Fitting an antibody Fv to a Pseudomonas winged helix-turn-helix protein

The site on this winged helix-turn-helix domain-containing protein from Pseudomonas poses a problem of mixed chemistry. Its strands present tyrosine, isoleucine and methionine among basic side chains, while the adjoining helices and loops carry charges of both signs. A binder must cover the nonpolar surface while compensating any polar groups that it removes from water.

Target sequence: MTRHSSTEQDRKMSEALRNGPVSTIEAAKNLDIVQPPNTIRRLRKKGHEIRTYWTHQSTEPGRPPHRVAKYILMREAS

Starting Fv: VH: QVQLVQSGAEVKKPGASVKVSCKASGYTSDDDFYNWMRQAPGQGLEWMGWILVKGGITKYADKFQGRVTFTLDTSISTAYMELSRLRSDDTAVYYCARSESDTLILYYWGQGTLVTVSS VL: DVVMTQSPLSLPVTLGQPASISCRSSQSVVSSDGNKFLHWYLQKPGQSPQLLIYKVSNRASGVPDRFSGSGSGTDFTLKISRVEAEDVGVYYCMQTIRMTITFGQGTKLEIK

Folding the sequences together gives this model.
Amino acid sequence: MTRHSSTEQDRKMSEALRNGPVSTIEAAKNLDIVQPPNTIRRLRKKGHEIRTYWTHQSTEPGRPPHRVAKYILMREAS
Amino acid sequence: QVQLVQSGAEVKKPGASVKVSCKASGYTSDDDFYNWMRQAPGQGLEWMGWILVKGGITKYADKFQGRVTFTLDTSISTAYMELSRLRSDDTAVYYCARSESDTLILYYWGQGTLVTVSS
Amino acid sequence: DVVMTQSPLSLPVTLGQPASISCRSSQSVVSSDGNKFLHWYLQKPGQSPQLLIYKVSNRASGVPDRFSGSGSGTDFTLKISRVEAEDVGVYYCMQTIRMTITFGQGTKLEIK
Repeated sequence: MTRHSSTEQDRKMSEALRNGPVSTIEAAKNLDIVQPPNTIRRLRKKGHEIRTYWTHQSTEPGRPPHRVAKYILMREAS
Repeated sequence: QVQLVQSGAEVKKPGASVKVSCKASGYTSDDDFYNWMRQAPGQGLEWMGWILVKGGITKYADKFQGRVTFTLDTSISTAYMELSRLRSDDTAVYYCARSESDTLILYYWGQGTLVTVSS
Repeated sequence: DVVMTQSPLSLPVTLGQPASISCRSSQSVVSSDGNKFLHWYLQKPGQSPQLLIYKVSNRASGVPDRFSGSGSGTDFTLKISRVEAEDVGVYYCMQTIRMTITFGQGTKLEIK
């Protein structure tokens, strides 16, 4: 199957979430996920219980931290 | 460095509840977890669950689901563990520990709180 | 649930001799992307546990280099190259995969 499909992005995101919280920045940079909120929406539709929380991160040197969404998997779909 | 100081020892009767506090001092991140463990006399360590500092999201080990509640008072950098409907086999030293940002590697441990449950 | 099984549970050792502790998990604690969710703690008599080794093989700050960790998948080993008196205590392996924690039963190291 293709490496850039929504199916592949969902697989990568769910695997990462099993092992810890994932920010939108980490999903884009490390997992090549194009639009992390869309990936999360699809995973929620499949029955995964995923909570969103907000934290502060500096995204560039010399800039103040700003709010970044993070996702935490509470329970996998059955 | 983070220091965790727990509340003092408690003696309880079966059926009662206990609430143990864990106060953090030093540099802390809001991307951390407080974890709670216990250790019965002469026994190994047993994980009870975690609470995420930011937003208060909790996960409880299955064994304790329904009897334990974790809470936070972020204004005083303090986490709480409350265990209800105590039994004599809940006698243990209860530990809090903090991970570093978004991992469960327990770098900092409190000194432990002995809770004795006896009739 | 991931069950962690330590061997041996009691380990009498002569000072200056090597020691080895085994930890086996019922499921892999290494993810497909290579992240490693296996750690080792020492609880000295009368003390809280302290981190020794994280992510299989990384020594925590201040831990002497006579401590080393190795393993993969479901089989892990903590080694002490030359046991010293200060090494007495109970050693625990701990897994953290899938945002849960399980400890091994503990290995009590004693000087004989």

Nothing here is measured: structures and outcomes alike are computed. The prefixes H: and L: mark the binder's heavy and light chains, and unprefixed residues belong to the target. Numbering runs sequentially along each chain and follows no antibody scheme.

In the starting model, H:Phe33, H:Trp50, H:Leu52 and H:Ile57 together cover Tyr53, Ile72 and Met74, while H:Asp31 and H:Asp102 form salt bridges with Lys70. The light chain meets Glu15 and the stretch from Arg18 to Pro21. Each candidate is built on, and compared with, the best design so far, called the baseline.

The pairing of H:p.Asp30Thr and H:p.Leu52Trp is predicted to be a strongly affinity-reducing change. In the baseline, H:Asp30 in CDR-H1 only grazes Thr55, whereas H:Leu52 in CDR-H2 rests against Tyr53. An indole may be too large for the leucine's place, but the candidate has no reliable pose, and neither edit is tested alone.

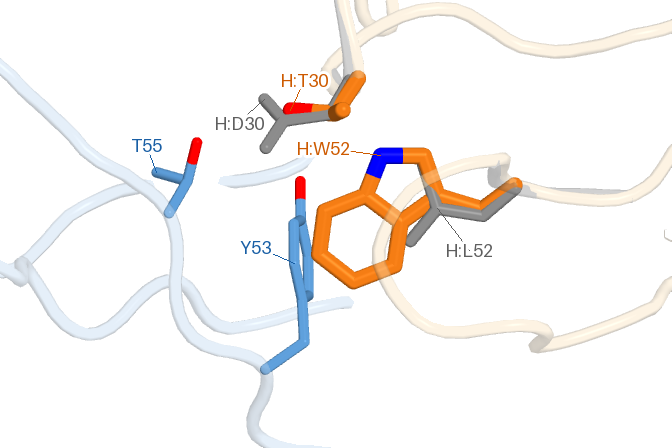
H:p.Leu52Trp and H:p.Asp30Thr on the baseline pose near Tyr53 and Thr55, with old side chains gray, new ones orange and target residues blue. Throughout, dashed lines are the polar contacts of just the one model drawn; only those that persist from model to model count as bonds in the text.

The H:p.Asp31Asn and L:p.Ser31Asn substitutions reduce predicted affinity. H:Asp31 in CDR-H1 pairs with Lys70 and hydrogen-bonds to Tyr53; the neutral amide gives up both for a hydrogen bond to Thr55. In CDR-L1, L:Asn31 skims Asn19 as the serine does, but L:Ser32 loses its bond to Glu15 and L:Met99 its contact with Asn19. The missing charge is a plausible cost, although the light-chain losses may contribute.

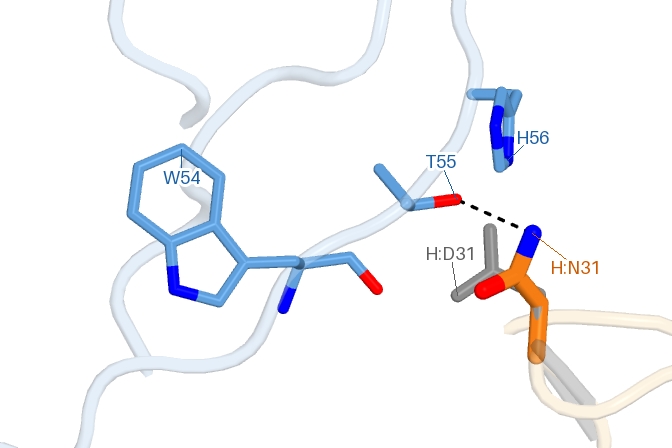
H:p.Asp31Asn beside Trp54, Thr55 and His56, with the old binder laid onto the new pose.

For H:p.Ile57Val with H:p.Lys59Asp, the computed result is much weaker binding. Within CDR-H2, H:Ile57 spans Arg51, Tyr53 and Met74, and H:Lys59 just reaches Met74. Valine removes a carbon from that packing, and aspartate reverses a nearby charge. Either could matter, and no dependable pose emerges to distinguish them.

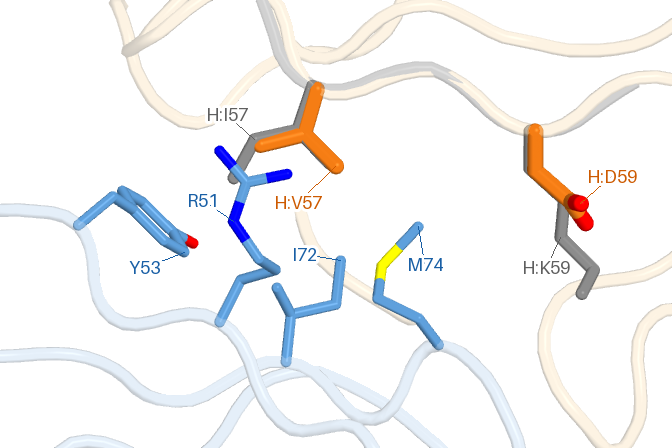
H:p.Ile57Val and H:p.Lys59Asp on the baseline pose, with Arg51, Tyr53, Ile72 and Met74.

The binder with H:p.Asp31Ser and H:p.Leu52Phe is a weaker predicted hit than the baseline. Serine touches Thr55 and bonds to the His56 backbone, but lacks the aspartate's links to Lys70 and Tyr53. Phenylalanine extends the leucine's Tyr53 contact to Trp54 and Thr55. The pose shifts: H:Phe33 moves from Ile72 to Tyr53, and H:Lys54 leaves Tyr53 and Trp54 to approach the similarly charged Arg67. The added packing apparently fails to repay these changes.

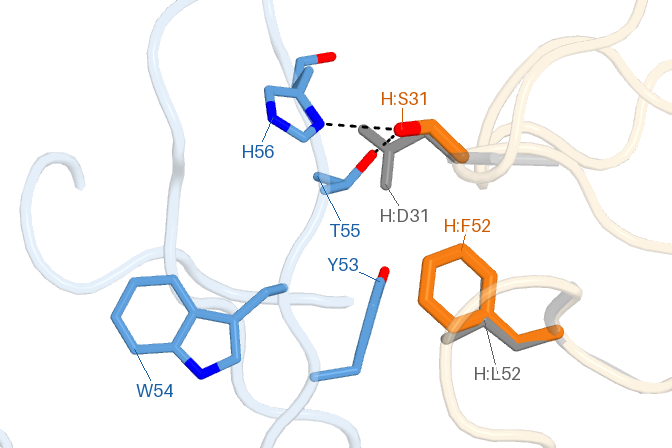
H:p.Asp31Ser and H:p.Leu52Phe beside Tyr53, Trp54, Thr55 and His56, with the old binder laid onto the new pose.

With H:p.Phe33His and L:p.Arg98Asn present, the binder's hold is expected to loosen greatly. In the baseline, H:Phe33 in CDR-H1 lies against Ile72, while L:Arg98 in CDR-L3 packs with Arg18 and shares a backbone hydrogen bond with it, despite their like charges. A polar imidazole may suit Ile72 less well than a phenyl ring, though the candidate cannot be placed with confidence.

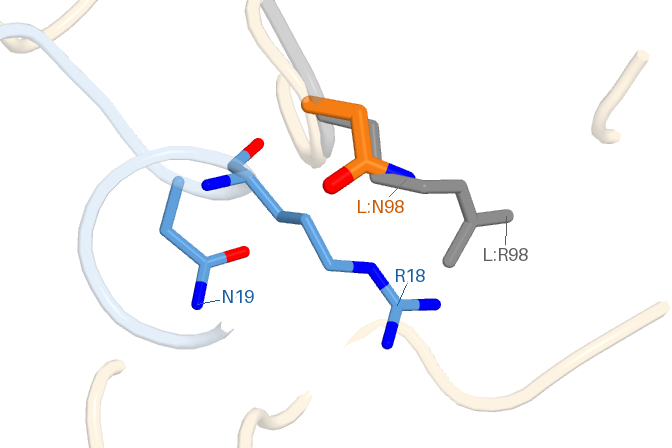
L:p.Arg98Asn on the baseline pose, with Arg18 and Asn19.

Combining H:p.Asp31Leu with H:p.Ile57Tyr is modelled as an affinity-reducing change. Leucine cannot reproduce the aspartate's salt bridge to Lys70 or its hydrogen bond to Tyr53, and tyrosine puts a broad ring where isoleucine fits among Arg51, Tyr53 and Met74. The new pose is uncertain, so these are chemical inferences only.

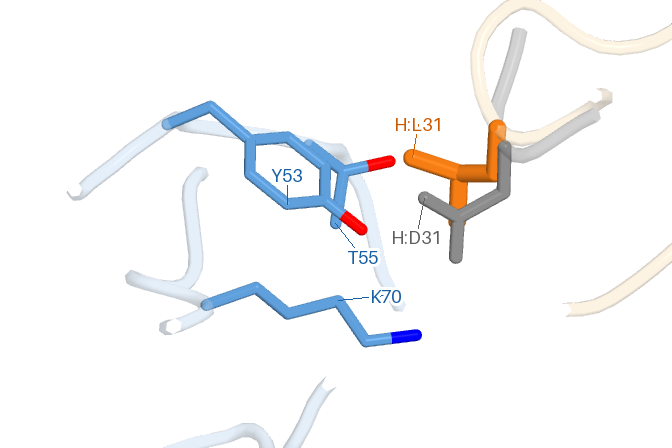
H:p.Asp31Leu on the baseline pose, with Tyr53, Thr55 and Lys70.

The H:p.Ile57Asn and L:p.Ser32Lys substitutions sharply reduce predicted affinity. Asparagine brings a polar amide to the isoleucine's largely nonpolar contact with Tyr53 and Met74. Lysine might in principle pair with Glu15, but it is much longer than the CDR-L1 serine that hydrogen-bonds there. No trustworthy pose shows what either new residue does.

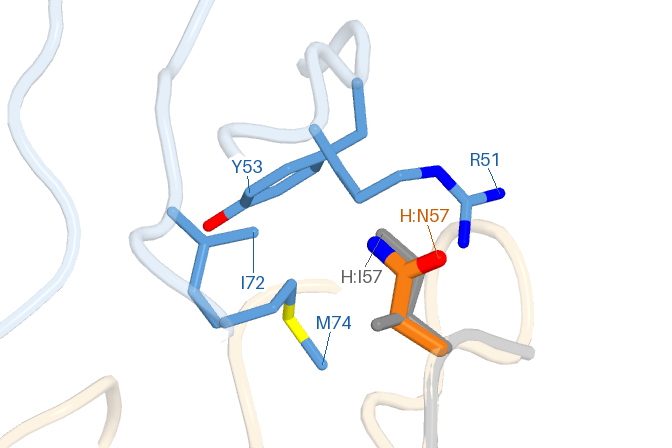
H:p.Ile57Asn on the baseline pose, with Arg51, Tyr53, Ile72 and Met74.

For H:p.Thr58Val with H:p.Lys59Ile, computation gives far weaker binding. Both original CDR-H2 residues only brush Met74, and the candidate's placement is unresolved, so the contacts do not explain so large a loss. Two nonpolar, branched side chains might disturb the segment that carries H:Ile57.

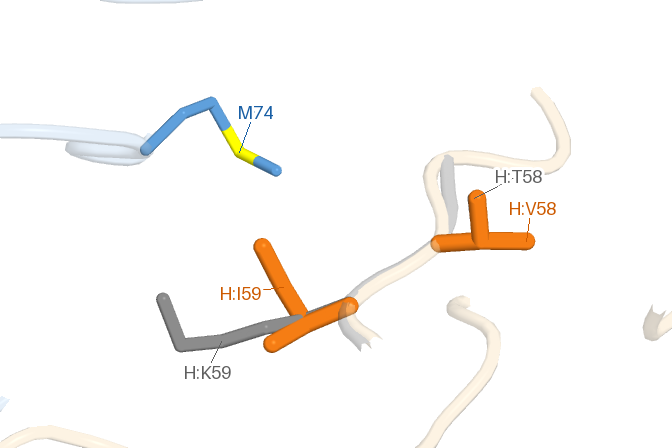
H:p.Lys59Ile and H:p.Thr58Val on the baseline pose, with Met74.

The variant carrying H:p.Asp31Trp and H:p.Leu52Phe is predicted to be affinity-reducing. It removes the carboxylate that engages Lys70 and enlarges two side chains that meet Tyr53. Its pose is unreliable, but the outcome agrees with those of the asparagine, serine and leucine candidates, all of which lack this charge and carry a second edit.

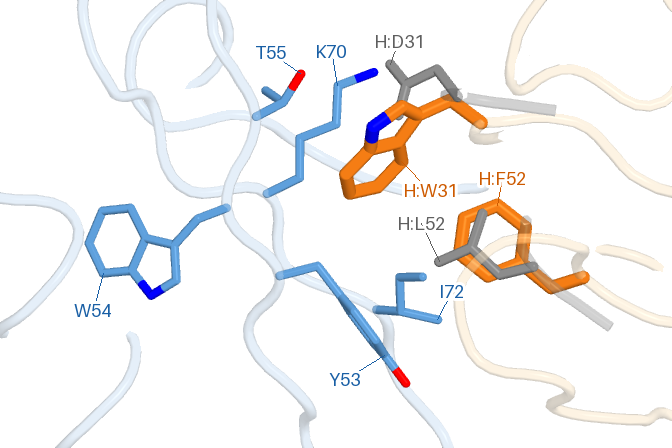
H:p.Asp31Trp and H:p.Leu52Phe with Tyr53, Trp54, Thr55, Lys70 and Ile72.

The H:p.Asp30Leu and H:p.Ile57Val substitutions greatly reduce modelled affinity. The aspartate makes only marginal contact with Thr55, whereas the isoleucine lies across Arg51, Tyr53 and Met74; their replacements have no well-defined pose. Another large loss with valine suggests that the full isoleucine matters, although both candidates lacking H:Asp30 so far also fare badly.

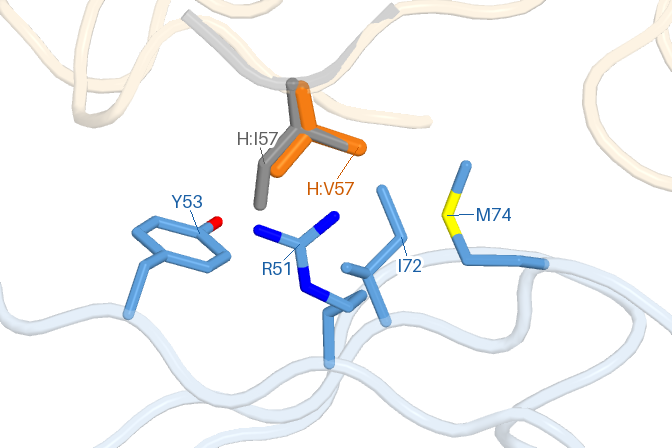
H:p.Ile57Val on the baseline pose, with Arg51, Tyr53, Ile72 and Met74.

With L:p.Ile97His and L:p.Met99Ala in CDR-L3, the binder's hold is expected to loosen greatly. L:Ile97 scarcely meets Asn19, but L:Met99 runs along Asn19, Gly20 and Pro21. Alanine is probably too short to cover that stretch, though without a credible pose the histidine cannot be cleared of a part in the loss.

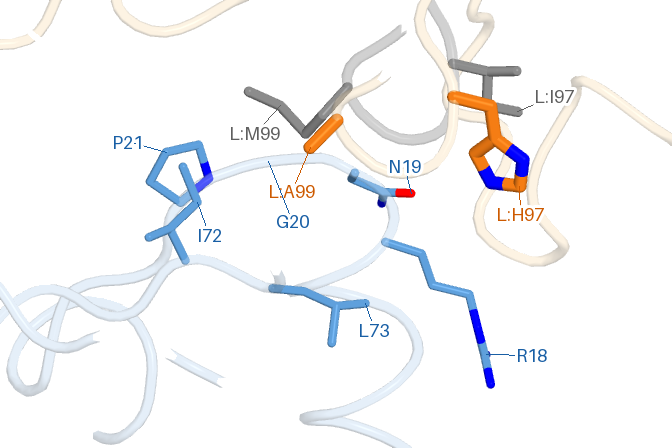
L:p.Met99Ala and L:p.Ile97His with Arg18, Asn19, Gly20, Pro21, Ile72 and Leu73.

The binder with H:p.Phe33Met and L:p.Arg98Trp is a weaker predicted hit than the baseline. Methionine hardly reaches Ile72, against which the phenyl ring packs. Tryptophan keeps contact with Arg18 and removes the like-charge pairing, but the backbone hydrogen bond disappears. Elsewhere, L:Met99 loses Asn19, and H:Asp102 no longer sits close to Glu26. The lost packing and bonding seem to outweigh any relief from repulsion.

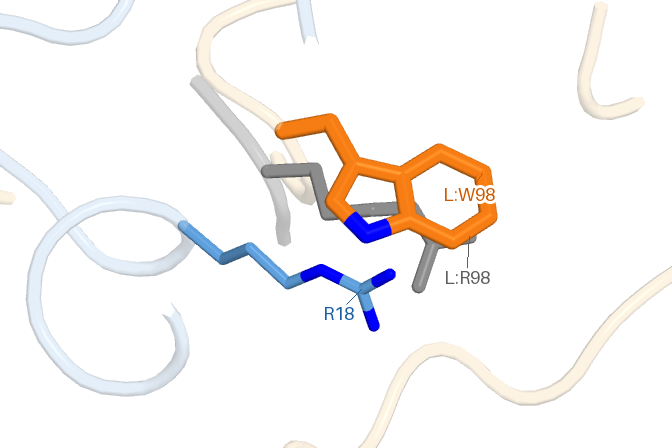
L:p.Arg98Trp beside Arg18.

For H:p.Gly55Ala with H:p.Thr58Ala, the computed result is tighter binding. H:Gly55 in CDR-H2 has no stable target contact, whereas alanine packs against Tyr53; H:Ala58 grazes Met74 as threonine does. The added methyl group on the aromatic ring is a plausible source of the gain, although neither edit is isolated. The gain comes even though H:Asp31 loses its hydrogen bond to Tyr53 and H:Lys54 its contact with Trp54. Both edits enter the baseline.

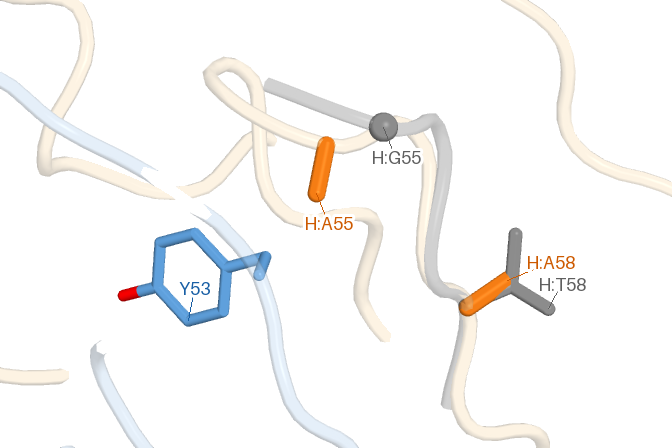
H:p.Gly55Ala and H:p.Thr58Ala with Tyr53.

The binder with L:p.Arg98Tyr and L:p.Met99Tyr is a weaker predicted hit than this new baseline. There, L:Arg98 only skims Arg18 and Glu76; tyrosine packs against Arg18 and forms the backbone hydrogen bond. L:Tyr99 retains the methionine's contacts from Asn19 to Pro21. H:Phe33 loses a baseline contact with Pro21, and H:Asp102 is no longer near Glu26. These mixed changes do not clearly explain the decline.

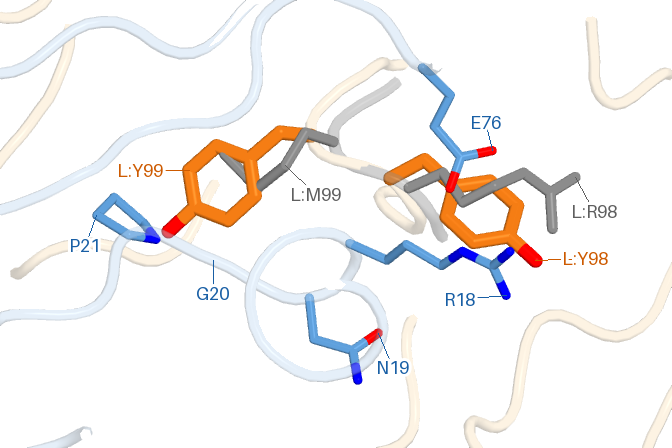
L:p.Met99Tyr and L:p.Arg98Tyr with Arg18, Asn19, Gly20, Pro21 and Glu76.

With H:p.Lys54Pro and L:p.Arg98Tyr present, the binder's hold is expected to stay about the same. Proline abandons the CDR-H2 lysine's packing with Tyr53 and Thr55, while tyrosine makes fuller contact with Arg18 than arginine does. The effects may cancel, or both may be small, and neither edit is kept. The result casts some suspicion on L:Tyr99 in the preceding candidate.

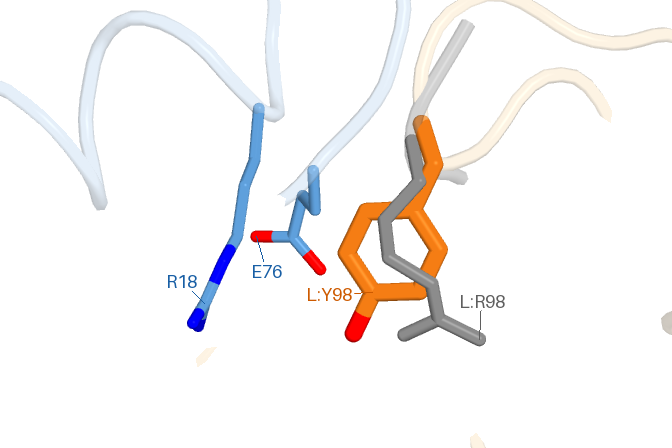
L:p.Arg98Tyr with Arg18 and Glu76.

The pairing of H:p.Asp30Thr and H:p.Asp31Glu is predicted to be an affinity-enhancing change. In the current baseline, H:Asp31 only just reaches Thr55 and Lys70. Glutamate, longer by one methylene, hydrogen-bonds to Thr55 and forms a salt bridge with Lys70, while L:Arg98 gains a salt bridge with Glu76. Neither H:Asp30 nor H:Thr30 makes steady target contact, so the same charge at greater reach is the likelier, though unproven, explanation. The threonine's presence here also points toward tryptophan as the difficulty in the first candidate. Both edits are carried forward.

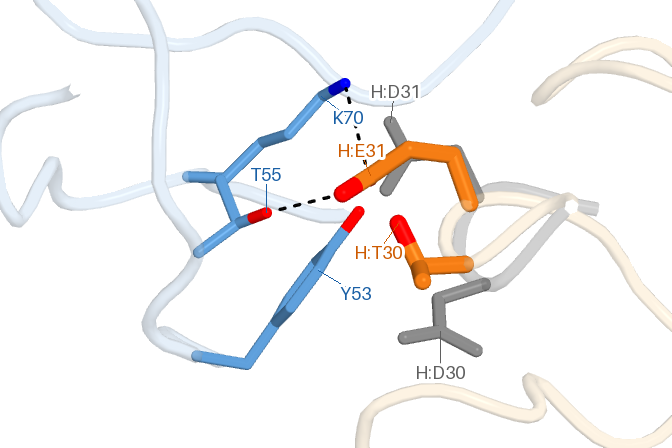
H:p.Asp31Glu and H:p.Asp30Thr with Tyr53, Thr55 and Lys70.

The best design overall combines H:p.Asp30Thr, H:p.Asp31Glu, H:p.Gly55Ala and H:p.Thr58Ala with an unchanged light chain. It is predicted to bind far better than the starting Fv, and its interface is modelled with moderate confidence.

Final Fv: VH: QVQLVQSGAEVKKPGASVKVSCKASGYTSTEDFYNWMRQAPGQGLEWMGWILVKAGIAKYADKFQGRVTFTLDTSISTAYMELSRLRSDDTAVYYCARSESDTLILYYWGQGTLVTVSS VL: DVVMTQSPLSLPVTLGQPASISCRSSQSVVSSDGNKFLHWYLQKPGQSPQLLIYKVSNRASGVPDRFSGSGSGTDFTLKISRVEAEDVGVYYCMQTIRMTITFGQGTKLEIK

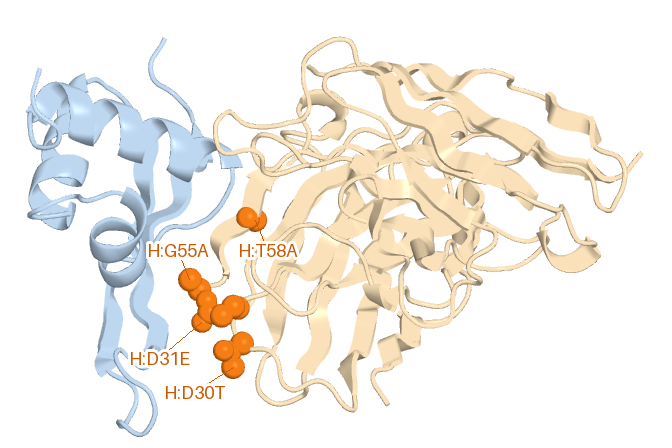
The whole final complex, with the target pale blue, the binder pale orange and the side chains that differ from the start as orange spheres.

The predictions favor a closely fitted nonpolar center with well-placed polar partners around it. H:Phe33 covers Pro21 and Ile72, H:Trp50 covers Ile72 and Met74, and the aliphatic H:Leu52, H:Ala55 and H:Ile57 gather on Tyr53, with the isoleucine also reaching Arg51 and Met74. Lys70 appears to want acidic partners, supplied by H:Asp102 and by H:Glu31, which also bonds to Thr55. On the light chain, the favored design keeps the small hydroxyl side chain of L:Ser32 at Glu15, L:Phe37 and the flexible L:Met99 against Asn19, and the basic L:Arg98 opposite Glu76.

The predictions disfavor candidates that put an uncharged residue in place of the acid at heavy-chain position 31, enlarge H:Leu52 to an aromatic, replace H:Phe33, H:Ile57 or L:Met99, or exchange H:Lys59, which bonds to the Met74 backbone in the final model. Because every edit comes with a partner, these preferences remain inferences. Taken together, they favor preserving the existing packing and extending it by small steps, such as a methyl group toward Tyr53 or a longer acid toward Lys70.